# Fitting a nanobody to the surface of RecU

A protein surface that mixes charged and oily side chains poses a chemical problem: a binder must cover the nonpolar parts while finding partners for the polar groups it takes away from water. The surface here was a largely helical site on RecU, a Holliday junction resolvase from Hungatella, and the binder was a nanobody. Every structure was a computed model of the two proteins together, and every binding outcome was a prediction rather than a measurement.

Target sequence, possibly a single domain: MVSNKTAGSRFEKEFAGILADHWFWVHLFQENKNGQPCDVIAMKNGRAYLIDCKDCQSEIFPLSRIEENQINAMILFSMMGNAPGMFAIRFPDRKIYLLQYTKLQELQEAGFKRINETVCRTQGIPLEQWLEWSDRDAGDNRE

Starting nanobody: EVQLVESGGGVVQPGGSLRLSCVASRITYGFDPMAWYRQTPGNQRDWLATITREGETLYADSVKGRFTVSRDNAKNTVYLQMNSLRPEDTALYYCRDNWGGYWGQGTLVTVSS

Predicted starting complex, target first:
């Protein structure tokens, strides 16, 4: 059985590889003693994305797994003019969803303590759909 | 960019029904999850319901069983069927492109006798 820490390490590399295959410039932050707030920075089409990877070993993701330092980093990143930072959450069926930190805050205010894939699909977006958008945007947009 | 236009608001008696519509144009983000929110004076916008591209739905407890969200992807339109309306449902109703973060201008629903 793979530990949550080991599984998370594998997931962030897998995630970065998926983005690279879709023409993102991608960098994985290394773990250090001061704690990196997020795992991945990616760029495409003149836009930067700050992403934290959460590998979920059950069908339910508790919102307590979201750390304050991650949220604070994402807020600062957004204040610099970037898209909101987001979490990439993988469930045991290997499906990956993106959830912006701003939506996480909305869910907490609405009383959610834990979320499942249905919440991730309705309040976030499946990675596949986000990648479809990123591929279309590259073809049509010269900002 | 996405432009969202809500319609269908109006005045209705308690126990009545209304159907709201939200038409999207200039869809940049694929018209993916779409949501309905409402806002009363002095308060934040409250999430009510969300529907995915494929029609999967999620509802806030306050409206579950009374409100139904649906969509017509061919028309880039999302609907909110509101039944058994109560005075506390009086609000400005917004549709939202949930991923892109775009908001419509809102449509007013008033429930009063």
């Amino acid at each position: 059985m793979v530990s949550n820490k080991t599984a998370g390490s594998r997931f962030e590399k897998e995630f970065a590889g998926i983005l690279a295959d879709h023409w993102f410039w991608v960098h994985l932050f290394q773990e250090n003693k001061n704690g990196q707030p997020c795992d991945v920075i990616a760029m495409k089409n003149g836009r930067a994305y700050l992403i934290d990877c959460k590998d979920c070993q059950s069908e339910i993701f508790p919102l307590s797994r979201i750390e304050e330092n991650q949220i604070n980093a994402m807020i600062l990143f957004s204040m610099m003019g970037n898209a909101p930072g987001m979490f990439a959450i993988r469930f045991p069926d290997r499906k990956i969803y993106l959830l912006q930190y701003t939506k996480l805050q909305e869910l907490q205010e609405a009383g959610f303590k834990r979320i499942n894939e249905t919440v991730c699909r309705t309040q976030g977006i499946p990675l596949e759909q986000w990648l479809e958008w990123s591929d279309r945007d590259a073809g049509d947009n010269r900002e | 960019e996405v432009q969202l236009v809500e319609s269908g608001g109006g005045v209705v008696q308690p126990g009545g029904s209304l159907r709201l519509s939200c038409v999207a144009s200039r869809i940049t983000y694929g018209f993916d999850p779409m949501a309905w929110y409402r806002q009363t004076p002095g308060n934040q916008r409250d999430w009510l319901a969300t529907i995915t591209r494929e029609g999967e739905t999620l509802y806030a407890d306050s409206v579950k069983g009374r409100f139904t969200v649906s969509r017509d992807n061919a028309k880039n339109t999302v609907y909110l069927q509101m039944n058994s309306l109560r005075p506390e449902d009086t609000a400005l109703y917004y549709c939202r492109d949930n991923w892109g973060g775009y908001w419509g201008q809102g449509t007013l629903v008033t429930v009063s006798s």

Residues are numbered sequentially along each chain, with no antibody numbering scheme. Mutated residues always belong to the binder, and the residues they touch to the target. Each trial modified the best design so far, called the reference, and was compared with it.

## Trial 1: positions 56 and 96

The mutations were leucine in place of Glu56 (CDR2) and tyrosine in place of Arg96 (CDR3). Glu56 had formed a salt bridge with Arg121 and a hydrogen bond to Thr118. Arg96 had paired with Glu106, though near the like charge of Lys103.

Seemingly, the variant's predicted affinity was far lower than that of the starting design. It had no reliable pose. Removing salt-bridge partners for both Arg121 and Glu106 probably outweighed any relief of repulsion.

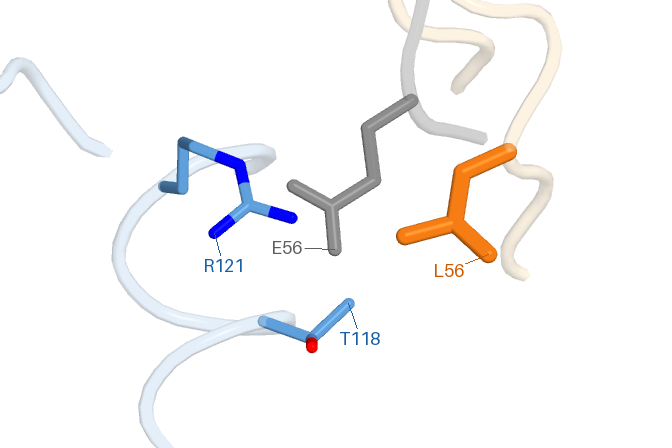
Leucine in place of Glu56 near target Thr118 and Arg121, with the old side chain gray, the new one orange and target residues blue, as in all close-ups. The close-ups each come from a single predicted structure, whose polar contacts are dashed; some don't hold up in repeat predictions, and the text doesn't count them.

## Trial 2: positions 30 and 52

Serine went in place of Gly30 (CDR1), which had grazed Arg136, and phenylalanine in place of Thr52 (CDR2), which had rested on Thr122.

My guess from the models was that the pair greatly weakened binding. No convincing complex emerged. The ring may have been too bulky beside Thr122, or CDR1 may have needed glycine's flexibility.

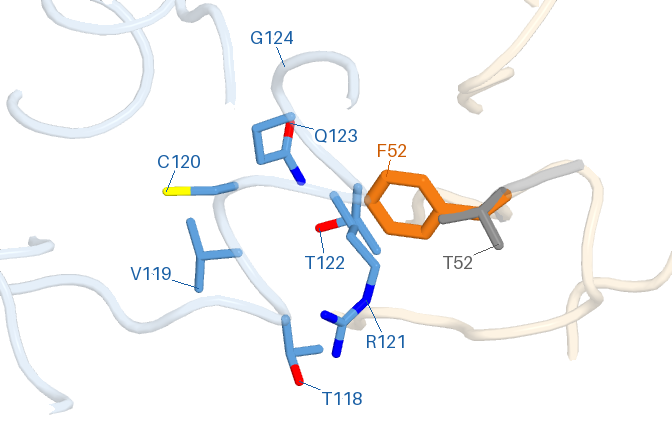
Phenylalanine in place of Thr52 near target Thr122, with the variant overlaid on the earlier pose.

## Trial 3: positions 28 and 99

This trial put tyrosine in place of Thr28 (CDR1) and asparagine in place of Trp99 (CDR3). Thr28 had made no lasting contact. Trp99 had packed against Met86, Leu98, Gln100, Gly124, Ile125 and Trp130, its backbone hydrogen-bonded to Gln100.

Here the mutations sharply lowered predicted binding, and the binder's placement became uncertain. The likelier cause was position 99, since a small amide cannot cover a largely nonpolar pocket as an indole does.

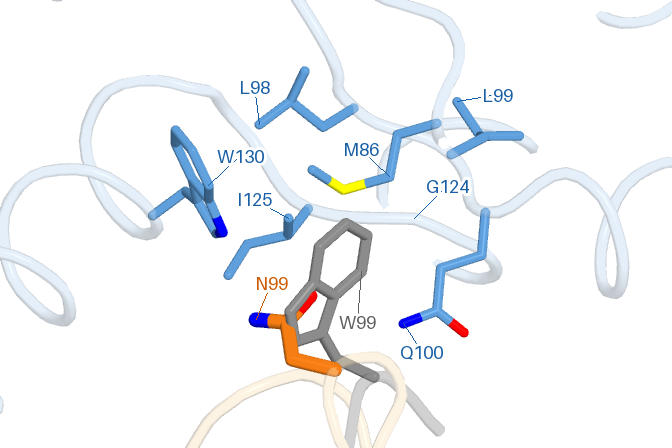
Asparagine in place of Trp99 among target Met86, Leu98, Ile125 and Trp130.

## Trial 4: positions 52 and 98

Serine in place of Thr52 came with glutamine in place of Asn98 (CDR3). Thr52 had packed on Thr122, while Asn98 had hydrogen-bonded to Lys103, Gln123 and the Thr122 backbone.

If tested, this variant would be expected to fall far behind the reference. Its model gave no dependable pose. Both changes look conservative, but serine lacks a methyl group for packing, and glutamine's extra carbon could have pushed the amide past its partners.

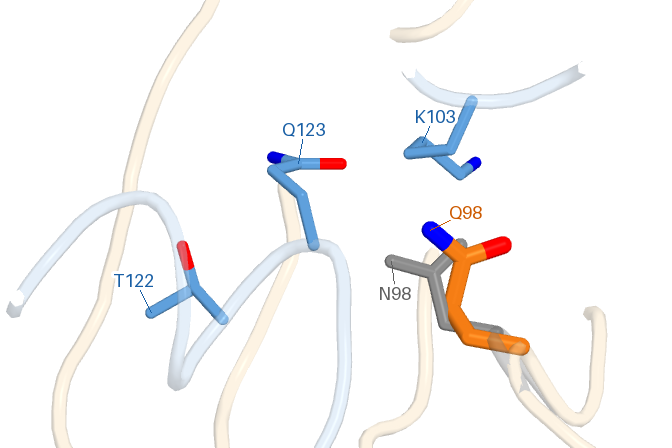
Glutamine in place of Asn98 near target Lys103, Thr122 and Gln123.

## Trial 5: positions 30 and 58

The mutations were tyrosine in place of Gly30, at the fringe near Arg136, and phenylalanine in place of Leu58 (CDR2), which had lain against Val119 and Thr122.

The computed affinity appeared far lower than the reference's. Without a trustworthy pose, the reason stayed open: a flat ring may have fitted less well than branched leucine, or losing glycine may have strained CDR1.

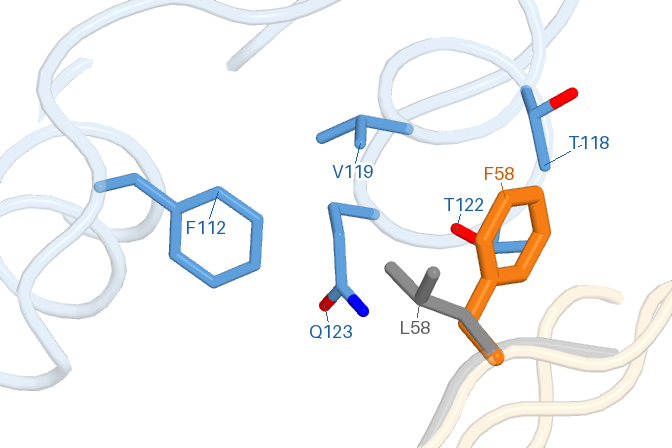
Phenylalanine in place of Leu58 near target Val119 and Thr122, with the variant overlaid on the earlier pose.

## Trial 6: positions 33 and 100

Asparagine went in place of Pro33 (CDR1), and alanine in place of Gly100 (CDR3). Pro33 had only brushed Arg121, Thr122 and Gly124, and Gly100 had no steady partner.

My reading of the prediction was that the pair greatly strengthened binding, and both mutations entered the reference. Asn33 hydrogen-bonded to the backbone of Arg121 and Gly124, while Ala100 just reached Arg142. Elsewhere, binder Asp32 gained a hydrogen bond to Gln129, and binder Trp99 packed on Trp133. An amide can satisfy exposed backbone groups as proline cannot, a plausible explanation, though neither mutation was tried alone.

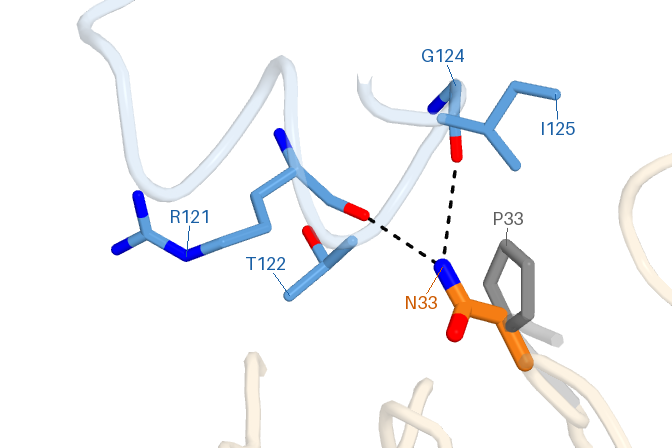
Asparagine in place of Pro33 near target Arg121, Thr122 and Gly124.

## Trial 7: positions 29 and 56

This trial put tryptophan in place of Tyr29 (CDR1) and leucine in place of Glu56. Tyr29 had leaned on Arg142, and Glu56 had engaged Thr118 and paired with Arg121.

Here modelled binding dropped steeply, with no settled pose. Leucine again denied Arg121 a countercharge, although the larger ring at position 29 could also have contributed.

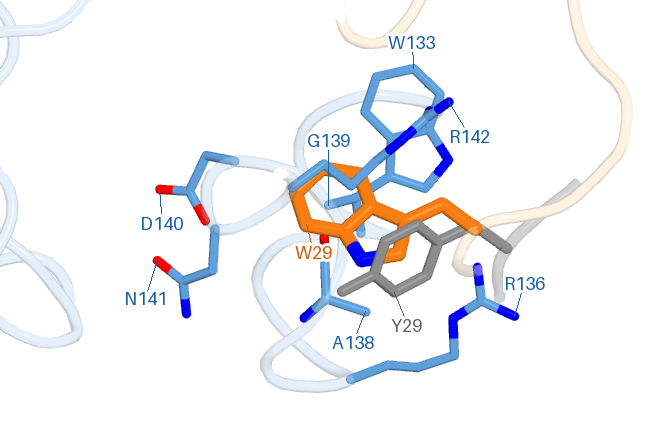
Tryptophan in place of Tyr29 near target Trp133 and Arg142, with the variant overlaid on the earlier pose.

## Trial 8: positions 29 and 98

Phenylalanine in place of Tyr29 came with valine in place of Asn98. Tyr29 had packed on Arg142, and Asn98 had bonded to Lys103, Gln123 and the Thr122 backbone.

In a test, the variant would be expected to trail the reference. Phe29 packed on Trp133 and Asp137, its backbone bonding to Trp133. Val98 merely rested on Gln123, and binder Glu56 lost its bond to Thr118. The new packing probably could not repay the lost hydrogen bonds.

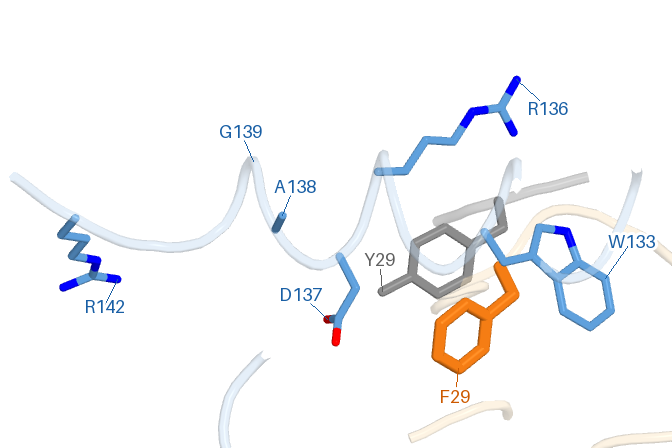
Phenylalanine in place of Tyr29 near target Trp133, Asp137 and Arg142.

## Trial 9: positions 97 and 99

The mutations, both in CDR3, were tyrosine in place of Asp97 and asparagine in place of Trp99. Asp97 had formed a salt bridge with Arg142, and Trp99 had filled the pocket around Met86, Leu98, Ile125 and Trp133.

Seemingly, predicted affinity was far below that of the reference. The model found no secure arrangement, perhaps because a charge pair and the broadest nonpolar contact were removed together.

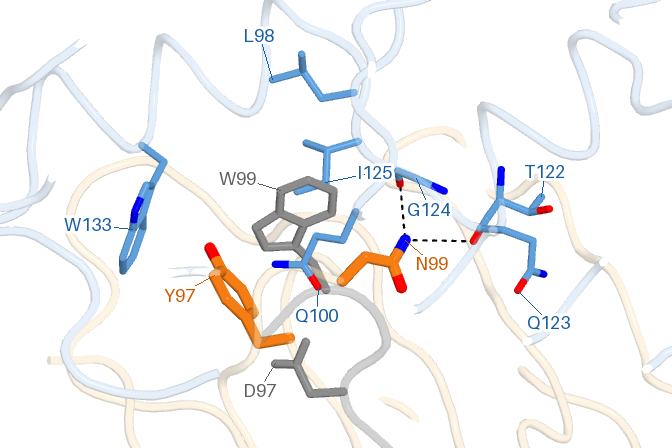
Asparagine in place of Trp99 and tyrosine in place of Asp97, with target Leu98, Gln100, Ile125 and Trp133.

## Trial 10: position 32

Proline went in place of Asp32 (CDR1). The aspartate had hydrogen-bonded to Gln129, packed on Trp133 and formed a salt bridge with Arg142.

My guess, following the prediction, was that proline strengthened binding, and it was carried forward. Pro32 made no steady target contact, though the backbone of binder Tyr29 gained a hydrogen bond to Arg136. The contacts alone did not explain the gain. Proline restricts backbone rotation and may have held CDR1 in a useful shape.

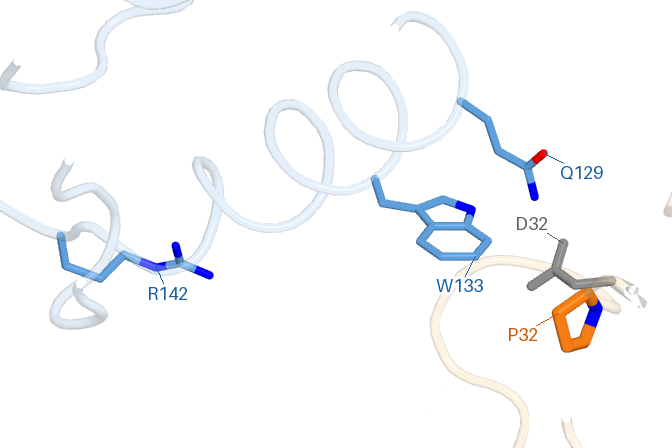
Proline in place of Asp32 near target Gln129, Trp133 and Arg142.

## Trial 11: positions 33 and 98

This trial put arginine in place of Asn33 and aspartate in place of Asn98. Asn33 had bonded to the backbone of Arg121 and Gly124, and Asn98 to Lys103, Gln123 and the Thr122 backbone.

Here the pair lowered predicted binding by a wide margin. Arg33 bonded to the backbone of Gln123 and Gly124, and Asp98 kept only a salt bridge with Lys103. Binder Glu54 and Glu56 gained contacts, but binder Tyr29 lost its bond to Arg136 and binder Thr50 its packing on Thr122. Short neutral amides, which both donate and accept hydrogen bonds, apparently suited this region better.

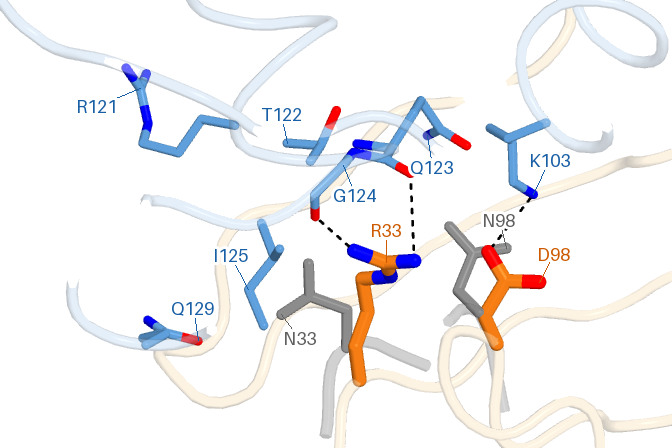
Arginine in place of Asn33 and aspartate in place of Asn98, with target Lys103 and Arg121 through Ile125.

## Trial 12: positions 33 and 50

Aspartate in place of Asn33 came with serine in place of Thr50 (CDR2). Asn33 had bonded to the backbone of Arg121 and Gly124, while Thr50 had packed on Thr122 and bonded to Gln123.

If tested, this variant should finish well behind the reference, according to the model. The binder took a different pose, with Asp33 scarcely reaching Gln123 and Ser50 bonding to Glu106. A carboxylate cannot donate to backbone carbonyls and serine offers less packing, so either could have loosened the earlier arrangement.

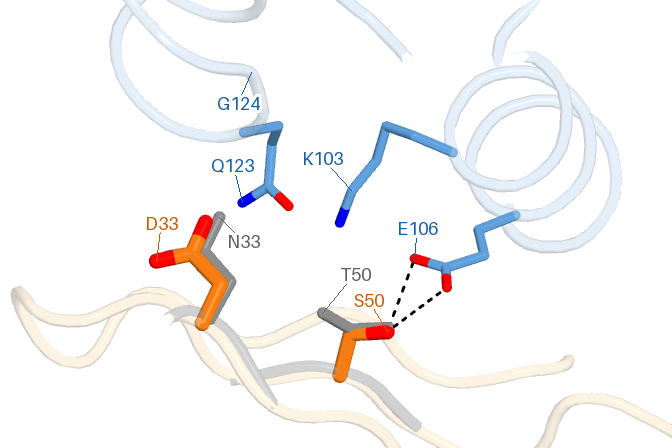
Aspartate in place of Asn33 and serine in place of Thr50 near target Glu106 and Gln123, with the old binder overlaid on the new pose.

## Trial 13: positions 31 and 50

The mutations were glutamate in place of Phe31 (CDR1), which had no lasting contact, and valine in place of Thr50, which had touched Thr122 and bonded to Gln123.

The predicted affinity appeared higher than the reference's, and both mutations were kept. Glu31 formed a salt bridge with Arg136 and a backbone hydrogen bond to Gln129. Val50, shaped much like threonine, still packed on Thr122 but gave up the bond to Gln123. The new charge pair may have helped, though the contributions were not separated.

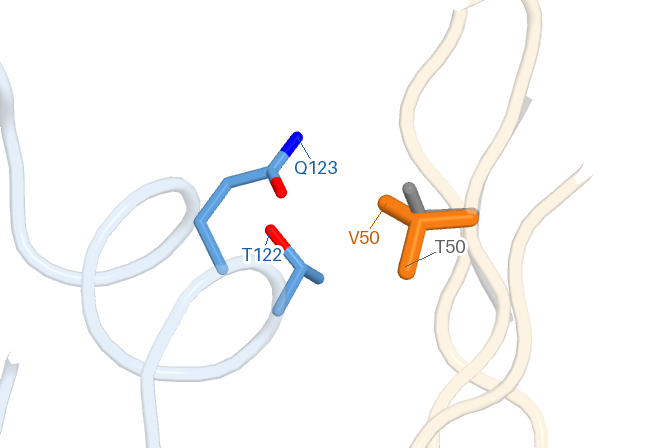
Valine in place of Thr50 near target Thr122 and Gln123.

## Trial 14: position 99

Tyrosine went in place of Trp99, which had packed against Met86, Leu98, Gln100, Gly124, Ile125 and Trp133.

My reading was that tyrosine greatly weakened predicted binding. Tyr99 kept the backbone bond to Gln100, packed on Ile125, Trp130 and Trp133, and hydrogen-bonded to Trp130, while binder Tyr29 gained a backbone bond to Trp133. However, packing on Met86, Leu98, Gln100 and Gly124 disappeared. Because the mutation stood alone, it suggested that the pocket needed the indole's full breadth.

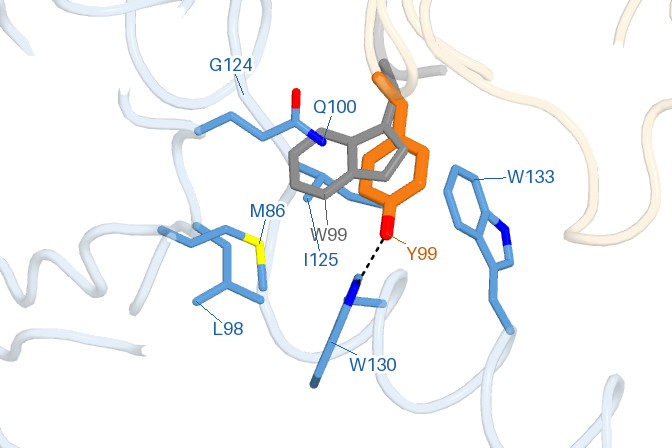
Tyrosine in place of Trp99 among target Met86, Leu98, Ile125, Trp130 and Trp133.

## Trial 15: positions 56 and 58

This trial put leucine in place of Glu56, the salt-bridge partner of Arg121, and tryptophan in place of Leu58, which had covered Val119 and Thr122.

Here computed binding fell heavily. Leu56 packed on Arg121 and Thr122, binder Thr52 on Arg121, and Trp58 on Phe112, Val119 and Gln123. Yet the salt bridge was gone, and the binder's framework Tyr37 lost its hydrogen bonds to Lys103 and Glu106. The added bulk may have levered the framework away.

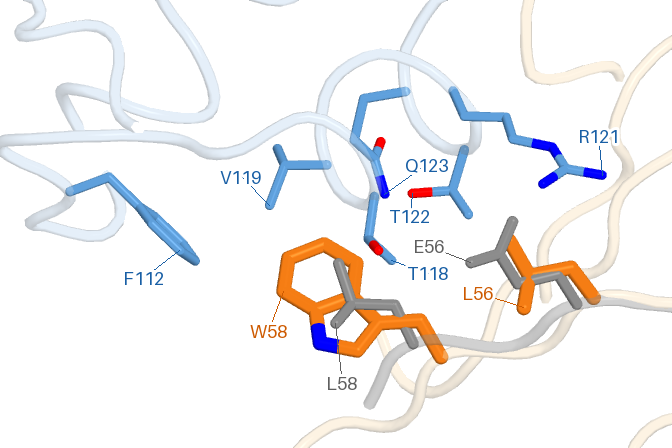
Tryptophan in place of Leu58 and leucine in place of Glu56, with target Phe112, Val119 and Arg121.

## Trial 16: positions 50 and 99

Threonine in place of Val50 came with glutamine in place of Trp99. Val50 had rested on Thr122, and Trp99 had occupied the pocket beside Leu98 and Ile125.

In a test, the variant would be expected to lag far behind the reference. It yielded no credible pose. Earlier references had accommodated Thr50, so suspicion fell mainly on the polar, flexible glutamine.

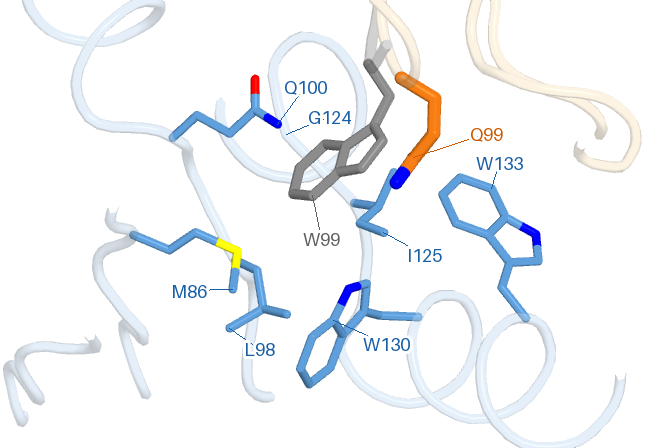
Glutamine in place of Trp99 near target Met86, Leu98 and Ile125, with the variant overlaid on the earlier pose.

## Trial 17: positions 33 and 53

The mutations were methionine in place of Asn33 and isoleucine in place of Arg53 (CDR2). Asn33 had bonded to the backbone of Arg121, Thr122 and Gly124. Arg53 had packed on Gln129 and paired with Glu132.

Seemingly, the modelled affinity was much lower than the reference's, and the pose was unresolved. Neither nonpolar side chain could take over those polar bonds, which probably left target groups unsatisfied.

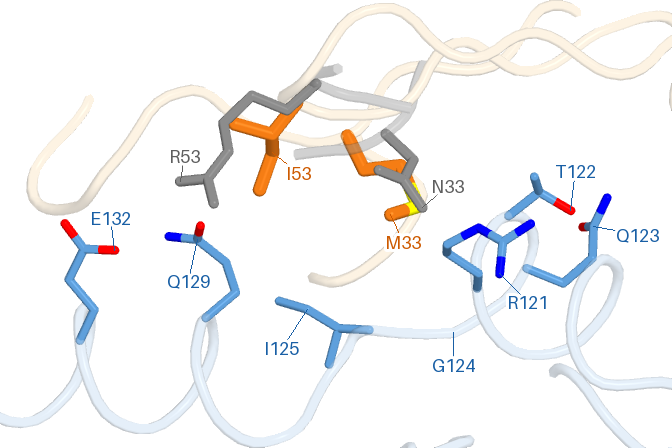
Methionine in place of Asn33 and isoleucine in place of Arg53, with target Arg121, Gly124, Gln129 and Glu132.

## Trial 18: positions 29 and 56

Methionine went in place of Tyr29, which had packed on Trp133, and asparagine in place of Glu56, which had paired with Arg121.

My guess from the models was that the pair weakened binding. Met29 packed on Trp133 and Asp137, but Asn56 hardly reached Arg121. Binder Tyr37 lost its packing on Glu106, and binder Trp99 its backbone bond to Gln100. The shorter, uncharged amide was probably a poor partner for arginine.

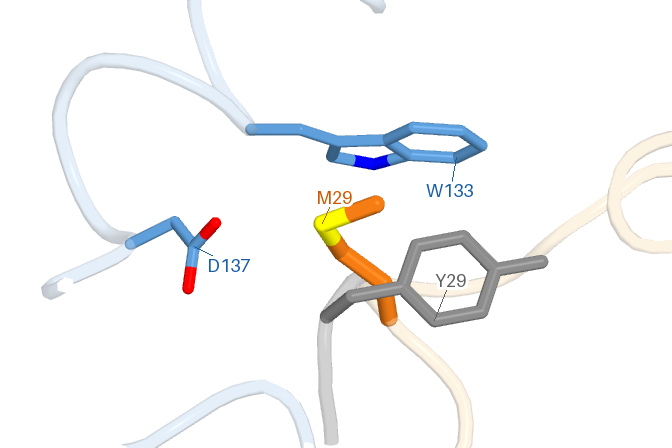
Methionine in place of Tyr29 near target Trp133 and Asp137.

## What the target wanted

The best design came from trial 13 and carried Glu31, Pro32, Asn33, Val50 and Ala100. It was predicted to bind far better than the starting nanobody, with a confidently modelled interface.

Final nanobody: EVQLVESGGGVVQPGGSLRLSCVASRITYGEPNMAWYRQTPGNQRDWLAVITREGETLYADSVKGRFTVSRDNAKNTVYLQMNSLRPEDTALYYCRDNWAGYWGQGTLVTVSS

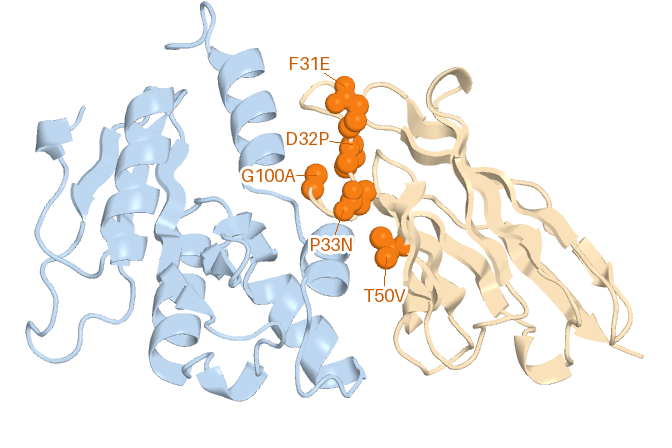
The final complex, with the target pale blue, the binder pale orange and side chains that differ from the start as orange spheres.

The predictions favored tryptophan at binder position 99, filling the target pocket of Met86, Leu98, Ile125 and Trp133. They favored short neutral amides at binder positions 33 and 98, reading the target backbone around Thr122 and, from 98, Lys103 and Gln123. Compact binder side chains, Val50, Thr52 and Leu58, covered target Thr122 and Val119. Binder Tyr37 bonded to Lys103 and Glu106, binder Tyr29 lay on Trp133, and proline suited position 32 without a steady contact.

Complementary charges surrounded this core: binder Glu31 with target Arg136, Arg53 with Glu132, Glu56 with Arg121, and Arg96 with Glu106. Most positions were changed only in pairs, so their separate roles remained inferences. Within that limit, the predictions argued against shrinking Trp99, replacing either asparagine, putting aromatic rings at 52 or 58, and trading the charges at 53, 56 or 96 for neutral side chains.